# Nanobody mutations against a 4-fold beta flower protein

Target, the 4-fold beta flower protein of the Burkholderia cepacia complex: MLALYQKNGAVYAWLDETSGRILDLRGKNLAFVDGDSVYGWNGRHIGWWQDGHIRDQNGAVAMFTDAASNLGVVAPVKAVRPVQPIKSIAPIRPVKSVKPIRPVRQLSWAAKMPF

Starting nanobody, numbered sequentially: QVQLVESGGGLVQPGGSLRLSCAASGSEFRYASIGWYRQAPGKQRELVAHISRLGTIKYADSVKGRFTISRDNAKNTVYLQMNSLKPEDTAVYYCNEKTALYGDRYYGSDEIYTSWGQGTQVTVSS

Predicted structure:
Amino acid sequence: MLALYQKNGAVYAWLDETSGRILDLRGKNLAFVDGDSVYGWNGRHIGWWQDGHIRDQNGAVAMFTDAASNLGVVAPVKAVRPVQPIKSIAPIRPVKSVKPIRPVRQLSWAAKMPF
Amino acid sequence: QVQLVESGGGLVQPGGSLRLSCAASGSEFRYASIGWYRQAPGKQRELVAHISRLGTIKYADSVKGRFTISRDNAKNTVYLQMNSLKPEDTAVYYCNEKTALYGDRYYGSDEIYTSWGQGTQVTVSS
């Protein structure tokens, strides 16, 4: 799985590139990526996937991967990765909410994690 | 179900270039992760380059800086641009698709369907 780093350089979550699931450090289901968008398991649109990173609904950077580009912020020194967890069973995929209008890209870090 | 057709192989001199194409049919291509693999005679098949359904890319160390993978979802095609070819790159090149059943219409499991193309020969020789 691919590490999702937060502003302080610590790993916040794991991204399973095959399924698009986002898992916490214990392997529990947090969210999923579909296309350019991040959804909660209740089907609510909660963020954006672009250029190897996740932005919040304001267009600010929430977290990034090693494949990230076009962040527009200074990337931190990355902390040591934790051991990858055993993945929990995948939830039933919900009916997704209507995708909102993509916000203008911000040159700032998100004030709050979108999930 | 996805069928994969590779093309673009051939004979080329050392230092030359080729572009391989992997055309996919029949399935939700945007949910597929696509890899290029190669197999030289008497060797095991090895990963060359991979592009995930999320657009994340990785390369084998032996091809970094020389090969470029890209995808065109409108044409259901993945490309492998191979530059600065060496005799060691001589192999049959296969494209591979991995599709999780968990698009918008599927539930609950990480089952992965895998498809392979029939391969295209690349020969790098004087």
């Amino acid at each position: 799985m691919l590490a999702l780093y937060q502003k302080n350089g610590a790993v916040y979550a794991w991204l399973d590139e095959t399924s698009g699931r986002i898992l916490d450090l214990r392997g529990k289901n947090l969210a999923f990526v579909d296309g350019d968008s991040v959804y909660g398991w209740n089907g609510r649109h909660i963020g954006w996937w672009q250029d190897g990173h996740i932005r919040d609904q304001n267009g600010a950077v929430a977290m990034f991967t090693d494949a990230a580009s076009n962040l527009g912020v200074v990337a931190p020194v990355k902390a040591v990765r934790p051991v990858q967890p055993i993945k929990s069973i995948a939830p039933i995929r919900p009916v997704k909410s209507v995708k909102p209008i993509r916000p203008v890209r911000q040159l700032s870090w998100a004030a709050k994690m979108p999930f | 179900q996805v069928q994969l057709v590779e093309s673009g192989g051939g004979l080329v001199q050392p230092g030359g270039s080729l572009r391989l194409s992997c055309a996919a049919s029949g399935s939700e291509f945007r949910y597929a992760s696509i890899g290029w693999y190669r197999q030289a005679p008497g060797k095991q098949r090895e990963l060359v380059a991979h592009i995930s359904r999320l657009g994340t890319i990785k390369y084998a160390d032996s091809v970094k800086g020389r090969f470029t993978i890209s995808r065109d979802n409108a044409k259901n095609t993945v490309y492998l641009q191979m530059n600065s070819l060496k005799p060691e790159d001589t192999a049959v090149y296969y494209c591979n698709e991995k599709t999780a059943l968990y698009g918008d219409r599927y539930y609950g499991s990480d089952e992965i369907y895998t498809s392979w193309g029939q391969g295209t020969q690349v020969t790098v020789s004087s």

All structures and binding outcomes here are computed, not measured.

## D110Q and I112N

Q: In CDR3, D110 forms salt bridges with target R21 and K87, and I112 packs against target T18. Do D110Q and I112N improve, impair or maintain predicted binding?

A: They likely impair it greatly, leaving no reliable pose. Losing the charge, the hydrophobic contact or both could be responsible.

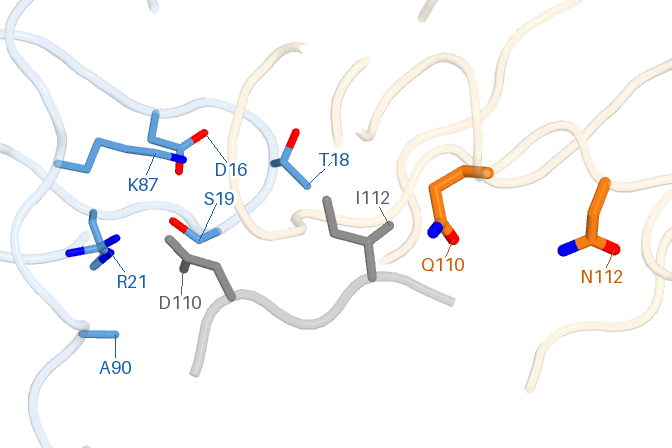
D110Q and I112N near target T18, R21 and K87, overlaid on the earlier pose (old side chains gray, new orange, target blue). Throughout, dashed lines are the polar contacts of just the one model drawn; the text follows the consensus of the predictions, so the two can differ.

## Y31P and D110E

Q: CDR1's Y31 grazes target D34, while D110 pairs with target R21 and K87. Is complex formation favoured by Y31P and D110E?

A: It is disfavoured, with no dependable pose predicted. Glutamate keeps the charge, but its extra length or proline's rigidity may not fit.

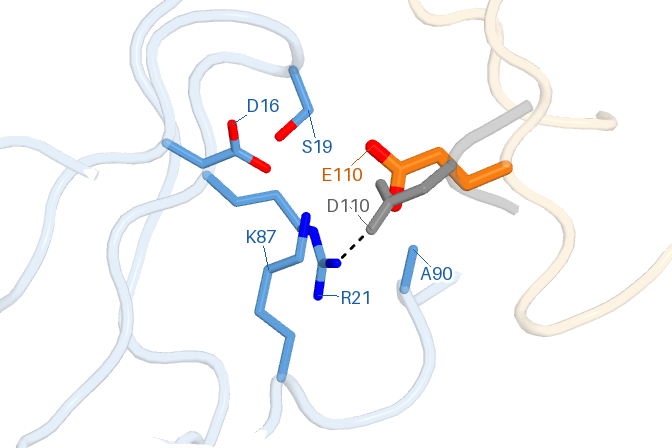
D110E beside target D16, R21 and K87.

## R30D and S109G

Q: CDR1's R30 forms a salt bridge with target D34, and CDR3's S109 brushes target A90. Do R30D and S109G reduce predicted affinity?

A: Yes, and the pose becomes uncertain. Aspartate may repel target D34, while glycine may loosen CDR3.

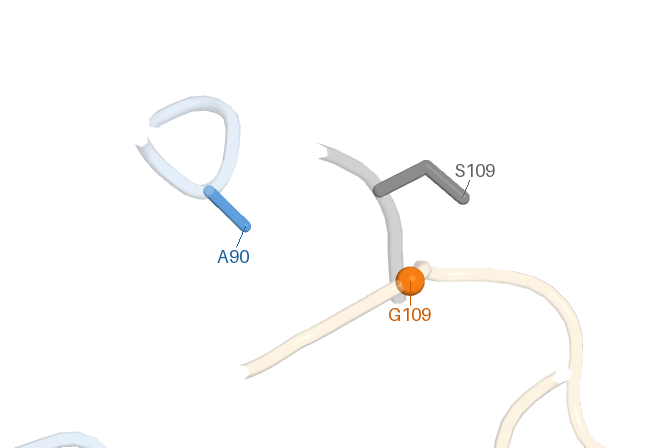
S109G near target A90.

## T56V and T99R

Q: CDR2's T56 hydrogen-bonds to target E17 and rests against target W49 and A67. CDR3's T99 has no stable contact. Estimate how T56V and T99R affect binding.

A: They likely improve it, and this candidate becomes the running best. V56 gives up the hydrogen bond but packs against target L2, E17, W49 and A67, and binder Y31 gains a hydrogen bond to target D34. Valine plausibly suits this largely hydrophobic patch, although R99, still without lasting contact, could contribute indirectly.

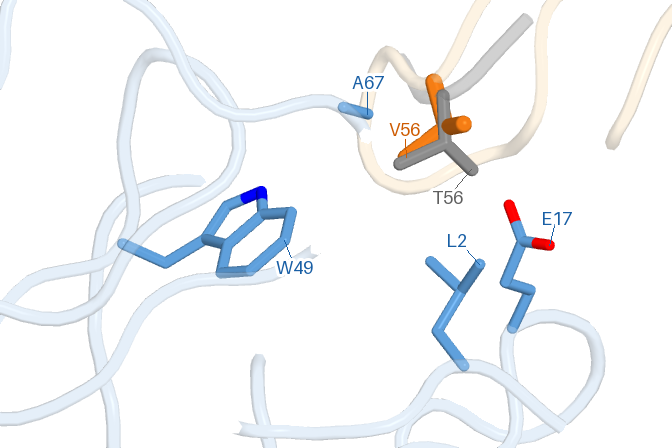
T56V among target L2, E17, W49 and A67.

## S52K and V56Y

Q: CDR2's S52 hydrogen-bonds to target E17, and V56 sits against target L2, E17, W49 and A67. Do S52K and V56Y favour the complex?

A: The prediction strongly disfavours it and offers no trustworthy pose. Lysine could complement the glutamate, but either larger side chain may crowd the site.

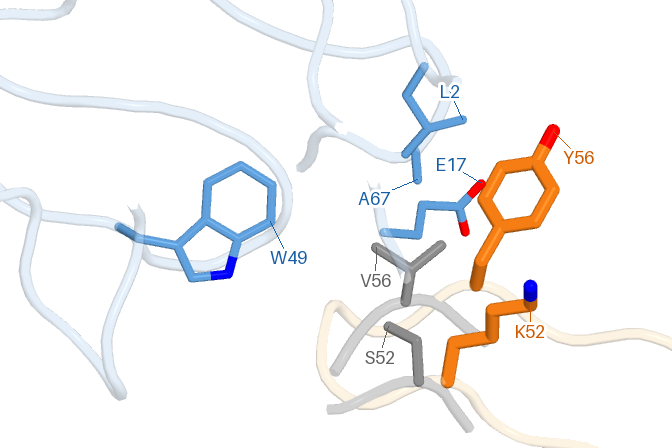
S52K and V56Y near target L2, E17, W49 and A67.

## S52W and Y106T

Q: S52 hydrogen-bonds to target E17, and CDR3's Y106 lightly touches target I92. Do S52W and Y106T lower predicted affinity?

A: Yes, and no clear pose emerges. Tryptophan may be too bulky for serine's place, though losing the tyrosine could also matter.

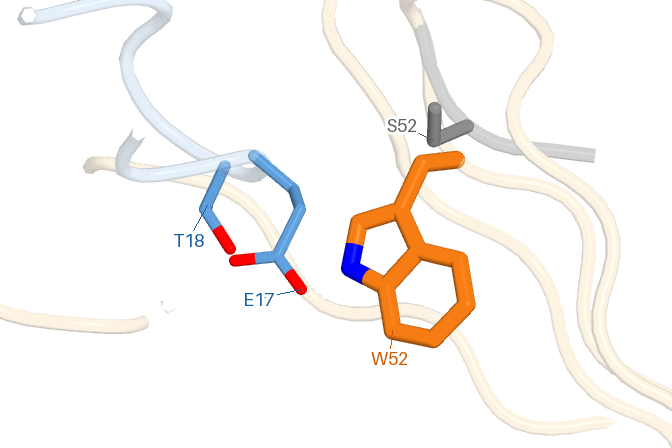
S52W beside target E17 and T18.

## R53T and G108D

Q: CDR2's R53 hydrogen-bonds to the target's S19 backbone, close to the like-charged target R93. CDR3's G108 skims target I89 and A90. Estimate the effect of R53T and G108D.

A: They likely impair binding severely, and placement is uncertain. Threonine may fall short of that backbone, or aspartate may strain CDR3.

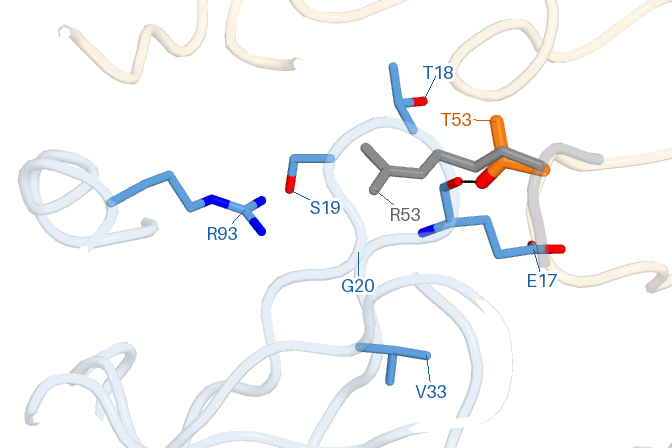
R53T near target S19, V33 and R93.

## Y31H and V56Y

Q: Y31 hydrogen-bonds to target D34, and V56 contacts target L2, E17, W49 and A67. Is complex formation favoured by Y31H and V56Y?

A: It is strongly disfavoured, with no reliable pose predicted. Both V56Y candidates fare badly, suggesting limited room, though neither isolates that mutation.

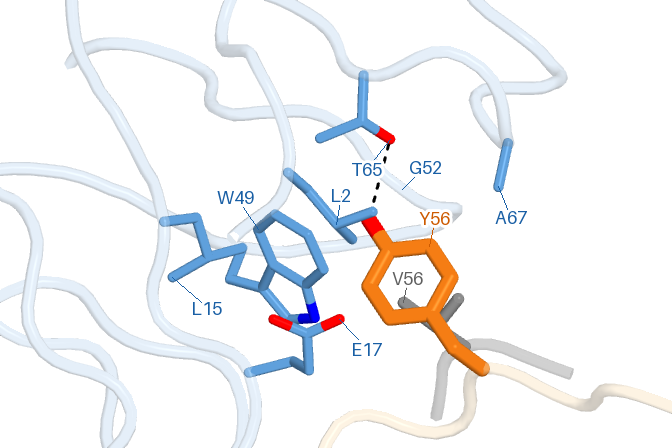
V56Y among target L2, E17, W49 and A67.

## Y102D

Q: CDR3's Y102 has no persistent target contact in the running best. Does Y102D reduce predicted affinity?

A: No, it leaves it about the same, and the running best stands. D102 also makes no lasting contact, which probably explains the tolerance.

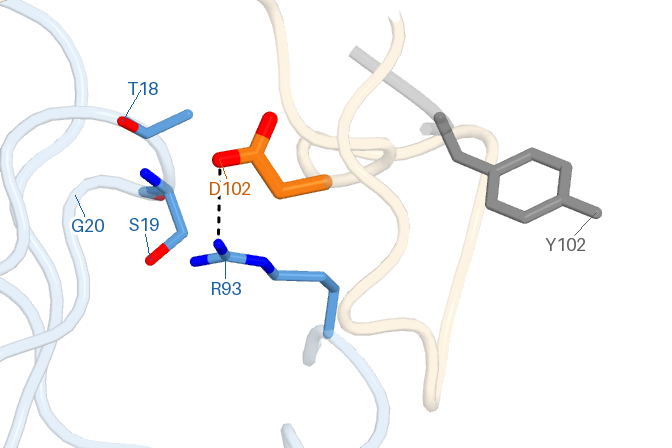
Y102D near target S19 and R93, with the old binder overlaid on the new pose.

## R53L and G108L

Q: R53 bonds to the target's S19 backbone, and G108 grazes target I89 and A90. Do R53L and G108L improve, impair or maintain predicted binding?

A: They likely impair it. L53 packs against target E17, T18 and S19, L108 brushes target A90 and P91, and binder Y102 meets target R93. However, the hydrogen bonds from binder positions 52 and 53 disappear, and packing apparently cannot replace them.

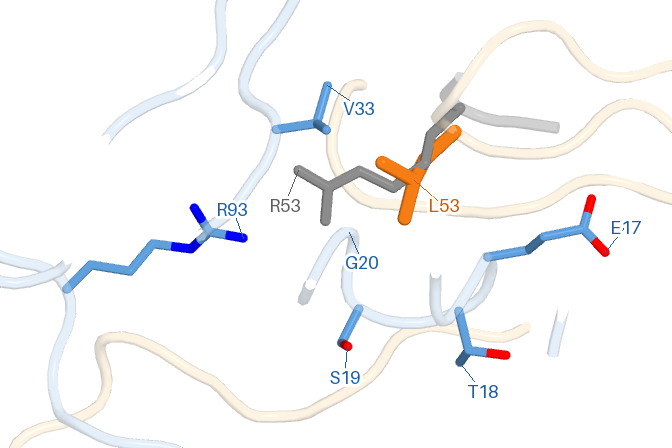
R53L beside target E17, T18 and S19.

## R53P and D110E

Q: R53 bonds to the target's S19 backbone, and D110 pairs with target R21 and K87. Do R53P and D110E favour the complex?

A: The prediction disfavours it. E110 keeps both salt bridges and adds a hydrogen bond to target S19, but P53 only skims target E17 and T18, and binder Y31 loses target D34. Arginine's lost hydrogen bond is a plausible cause, though not an isolated one.

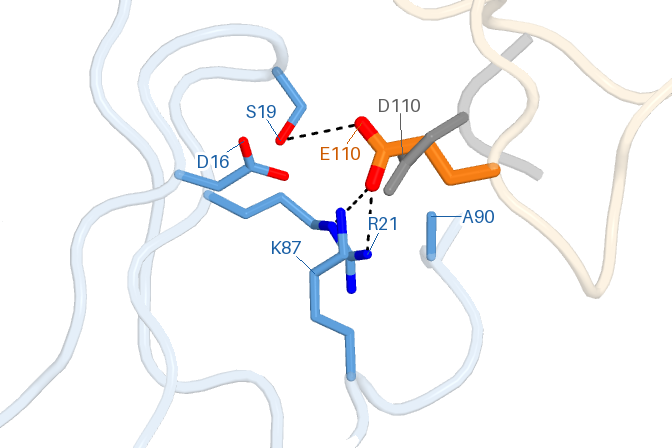
D110E beside target S19, R21 and K87.

## R30S and S52T

Q: R30 pairs with target D34 near the like-charged target K96, and S52 hydrogen-bonds to target E17. Do R30S and S52T reduce predicted affinity?

A: Yes. S30 makes no stable contact, T52 touches target E17 without hydrogen-bonding, and binder V56 loses that residue. Even one added methyl may disturb CDR2, although the missing salt bridge could also count.

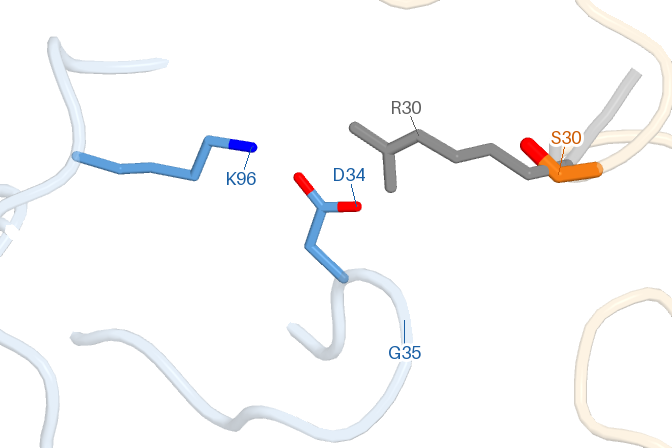
R30S near target D34 and K96.

## D104I and I112N

Q: CDR3's D104 lies against target R93 and makes a backbone hydrogen bond with it, while I112 contacts target T18. Estimate the effect of D104I and I112N.

A: They likely impair binding greatly, with no dependable pose. Isoleucine cannot complement arginine's charge, and I112N's second poor showing hints that position 112 needs hydrophobic bulk.

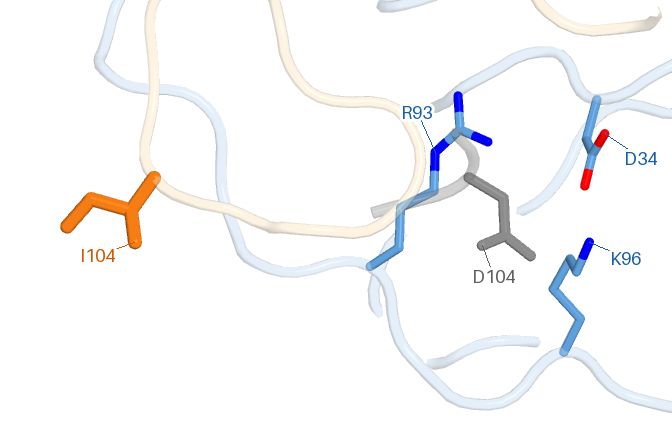
D104I near target D34, R93 and K96, overlaid on the earlier pose.

## L54D

Q: CDR2's L54 packs against target L15, E17, V33 and W49, with a backbone hydrogen bond to W49. Is complex formation favoured by L54D?

A: It is strongly disfavoured, and no clear pose is predicted. Burying a charge among hydrophobic strand residues, beside a glutamate, is probably costly.

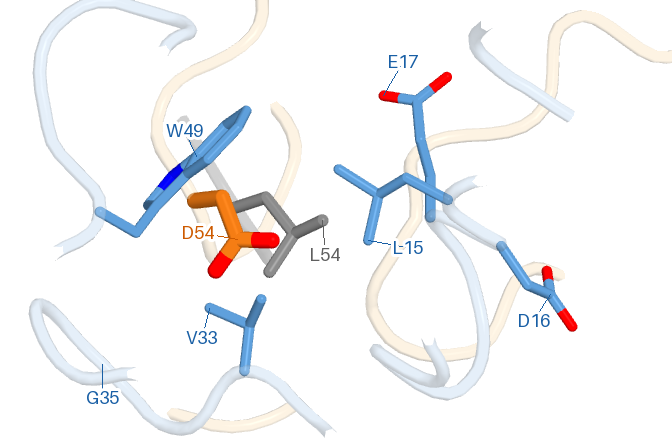
L54D among target L15, E17, V33 and W49, overlaid on the earlier pose.

## I34M and S109K

Q: Neither CDR1's I34 nor CDR3's S109 holds a steady target contact. Do I34M and S109K reduce predicted affinity?

A: No, they raise it, giving a new running best. K109 packs against target I89 and makes a backbone hydrogen bond with target R21. Binder Y106 also reaches R21, while binder D110 loses its salt bridge there and its proximity to the like-charged target D16. CDR3 may sit better, though M34, still without stable contact, could help internally.

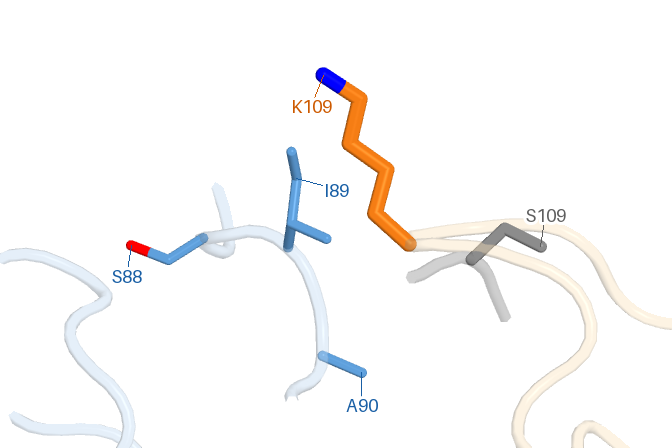
S109K beside target S88, I89 and A90.

## L54S and I112V

Q: L54 nestles against target L15, V33 and W49, and I112 against target T18. Estimate how L54S and I112V affect binding.

A: They likely impair it severely, leaving the pose uncertain. Both shrink a hydrophobic side chain. Given L54D, losing leucine is the likelier cause, but valine may contribute.

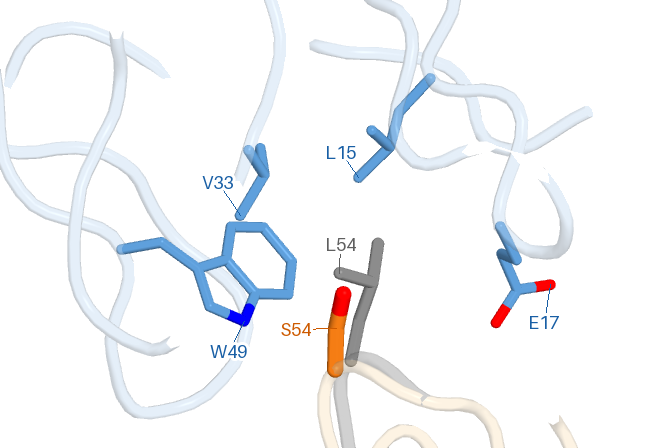
L54S among target L15, V33 and W49, overlaid on the earlier pose.

## E28D

Q: CDR1's E28 has no lasting target contact. Does E28D favour the complex?

A: The prediction favours it, and this candidate becomes the running best. D28 makes no stable contact either. Binder Y31 regains packing against target D34, while binder R30 loses its salt bridge there and moves away from target K96. Binder K109 loses its hydrogen bond. These mixed changes do not clearly explain the gain.

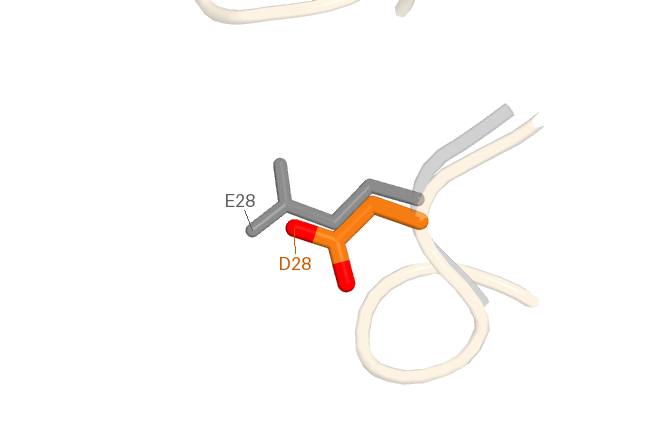
E28D, with no target residue close enough to draw.

## The resulting design

The best design overall carries E28D, I34M, T56V, T99R and S109K: QVQLVESGGGLVQPGGSLRLSCAASGSDFRYASMGWYRQAPGKQRELVAHISRLGVIKYADSVKGRFTISRDNAKNTVYLQMNSLKPEDTAVYYCNEKRALYGDRYYGKDEIYTSWGQGTQVTVSS

Its predicted binding is far better than the starting nanobody's, and its modelled interface is moderately confident.

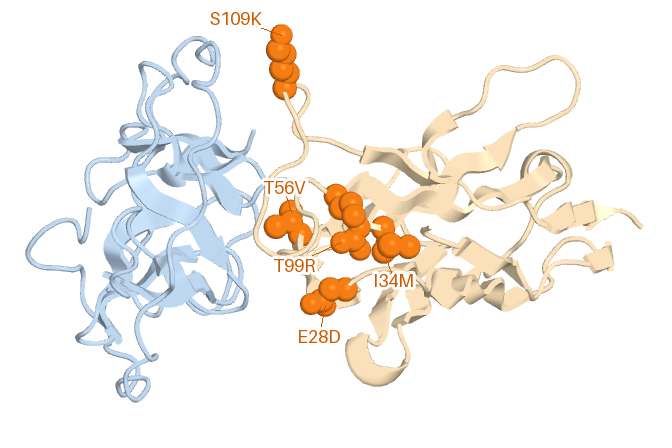
The final complex, with the target pale blue, the binder pale orange and mutated side chains as orange spheres.

## What the target wants

The predictions favour a close-fitting CDR2. The clearest preference is leucine at 54, against target L15, V33 and W49. Around it they favour compact valine at 56 near target L2 and A67, serine at 52 bonding to target E17, and arginine at 53 reaching the backbone of target S19 and V33.

Elsewhere, the favoured binder sets Y31 against target D34, A100 and I112 against target T18, L101 and the acidic D104 against target R93, and Y106 across target S19, R21, W41, A90 and R93. Position 102 tolerates aspartate, and the early salt bridges from binder R30 and D110 appear dispensable.

The predictions discourage polar or charged residues at 54, added bulk at 52 or 56, replacing R53, and smaller or polar residues at 112. Apart from L54D, these cautions rest on paired mutations, so individual blame remains an inference.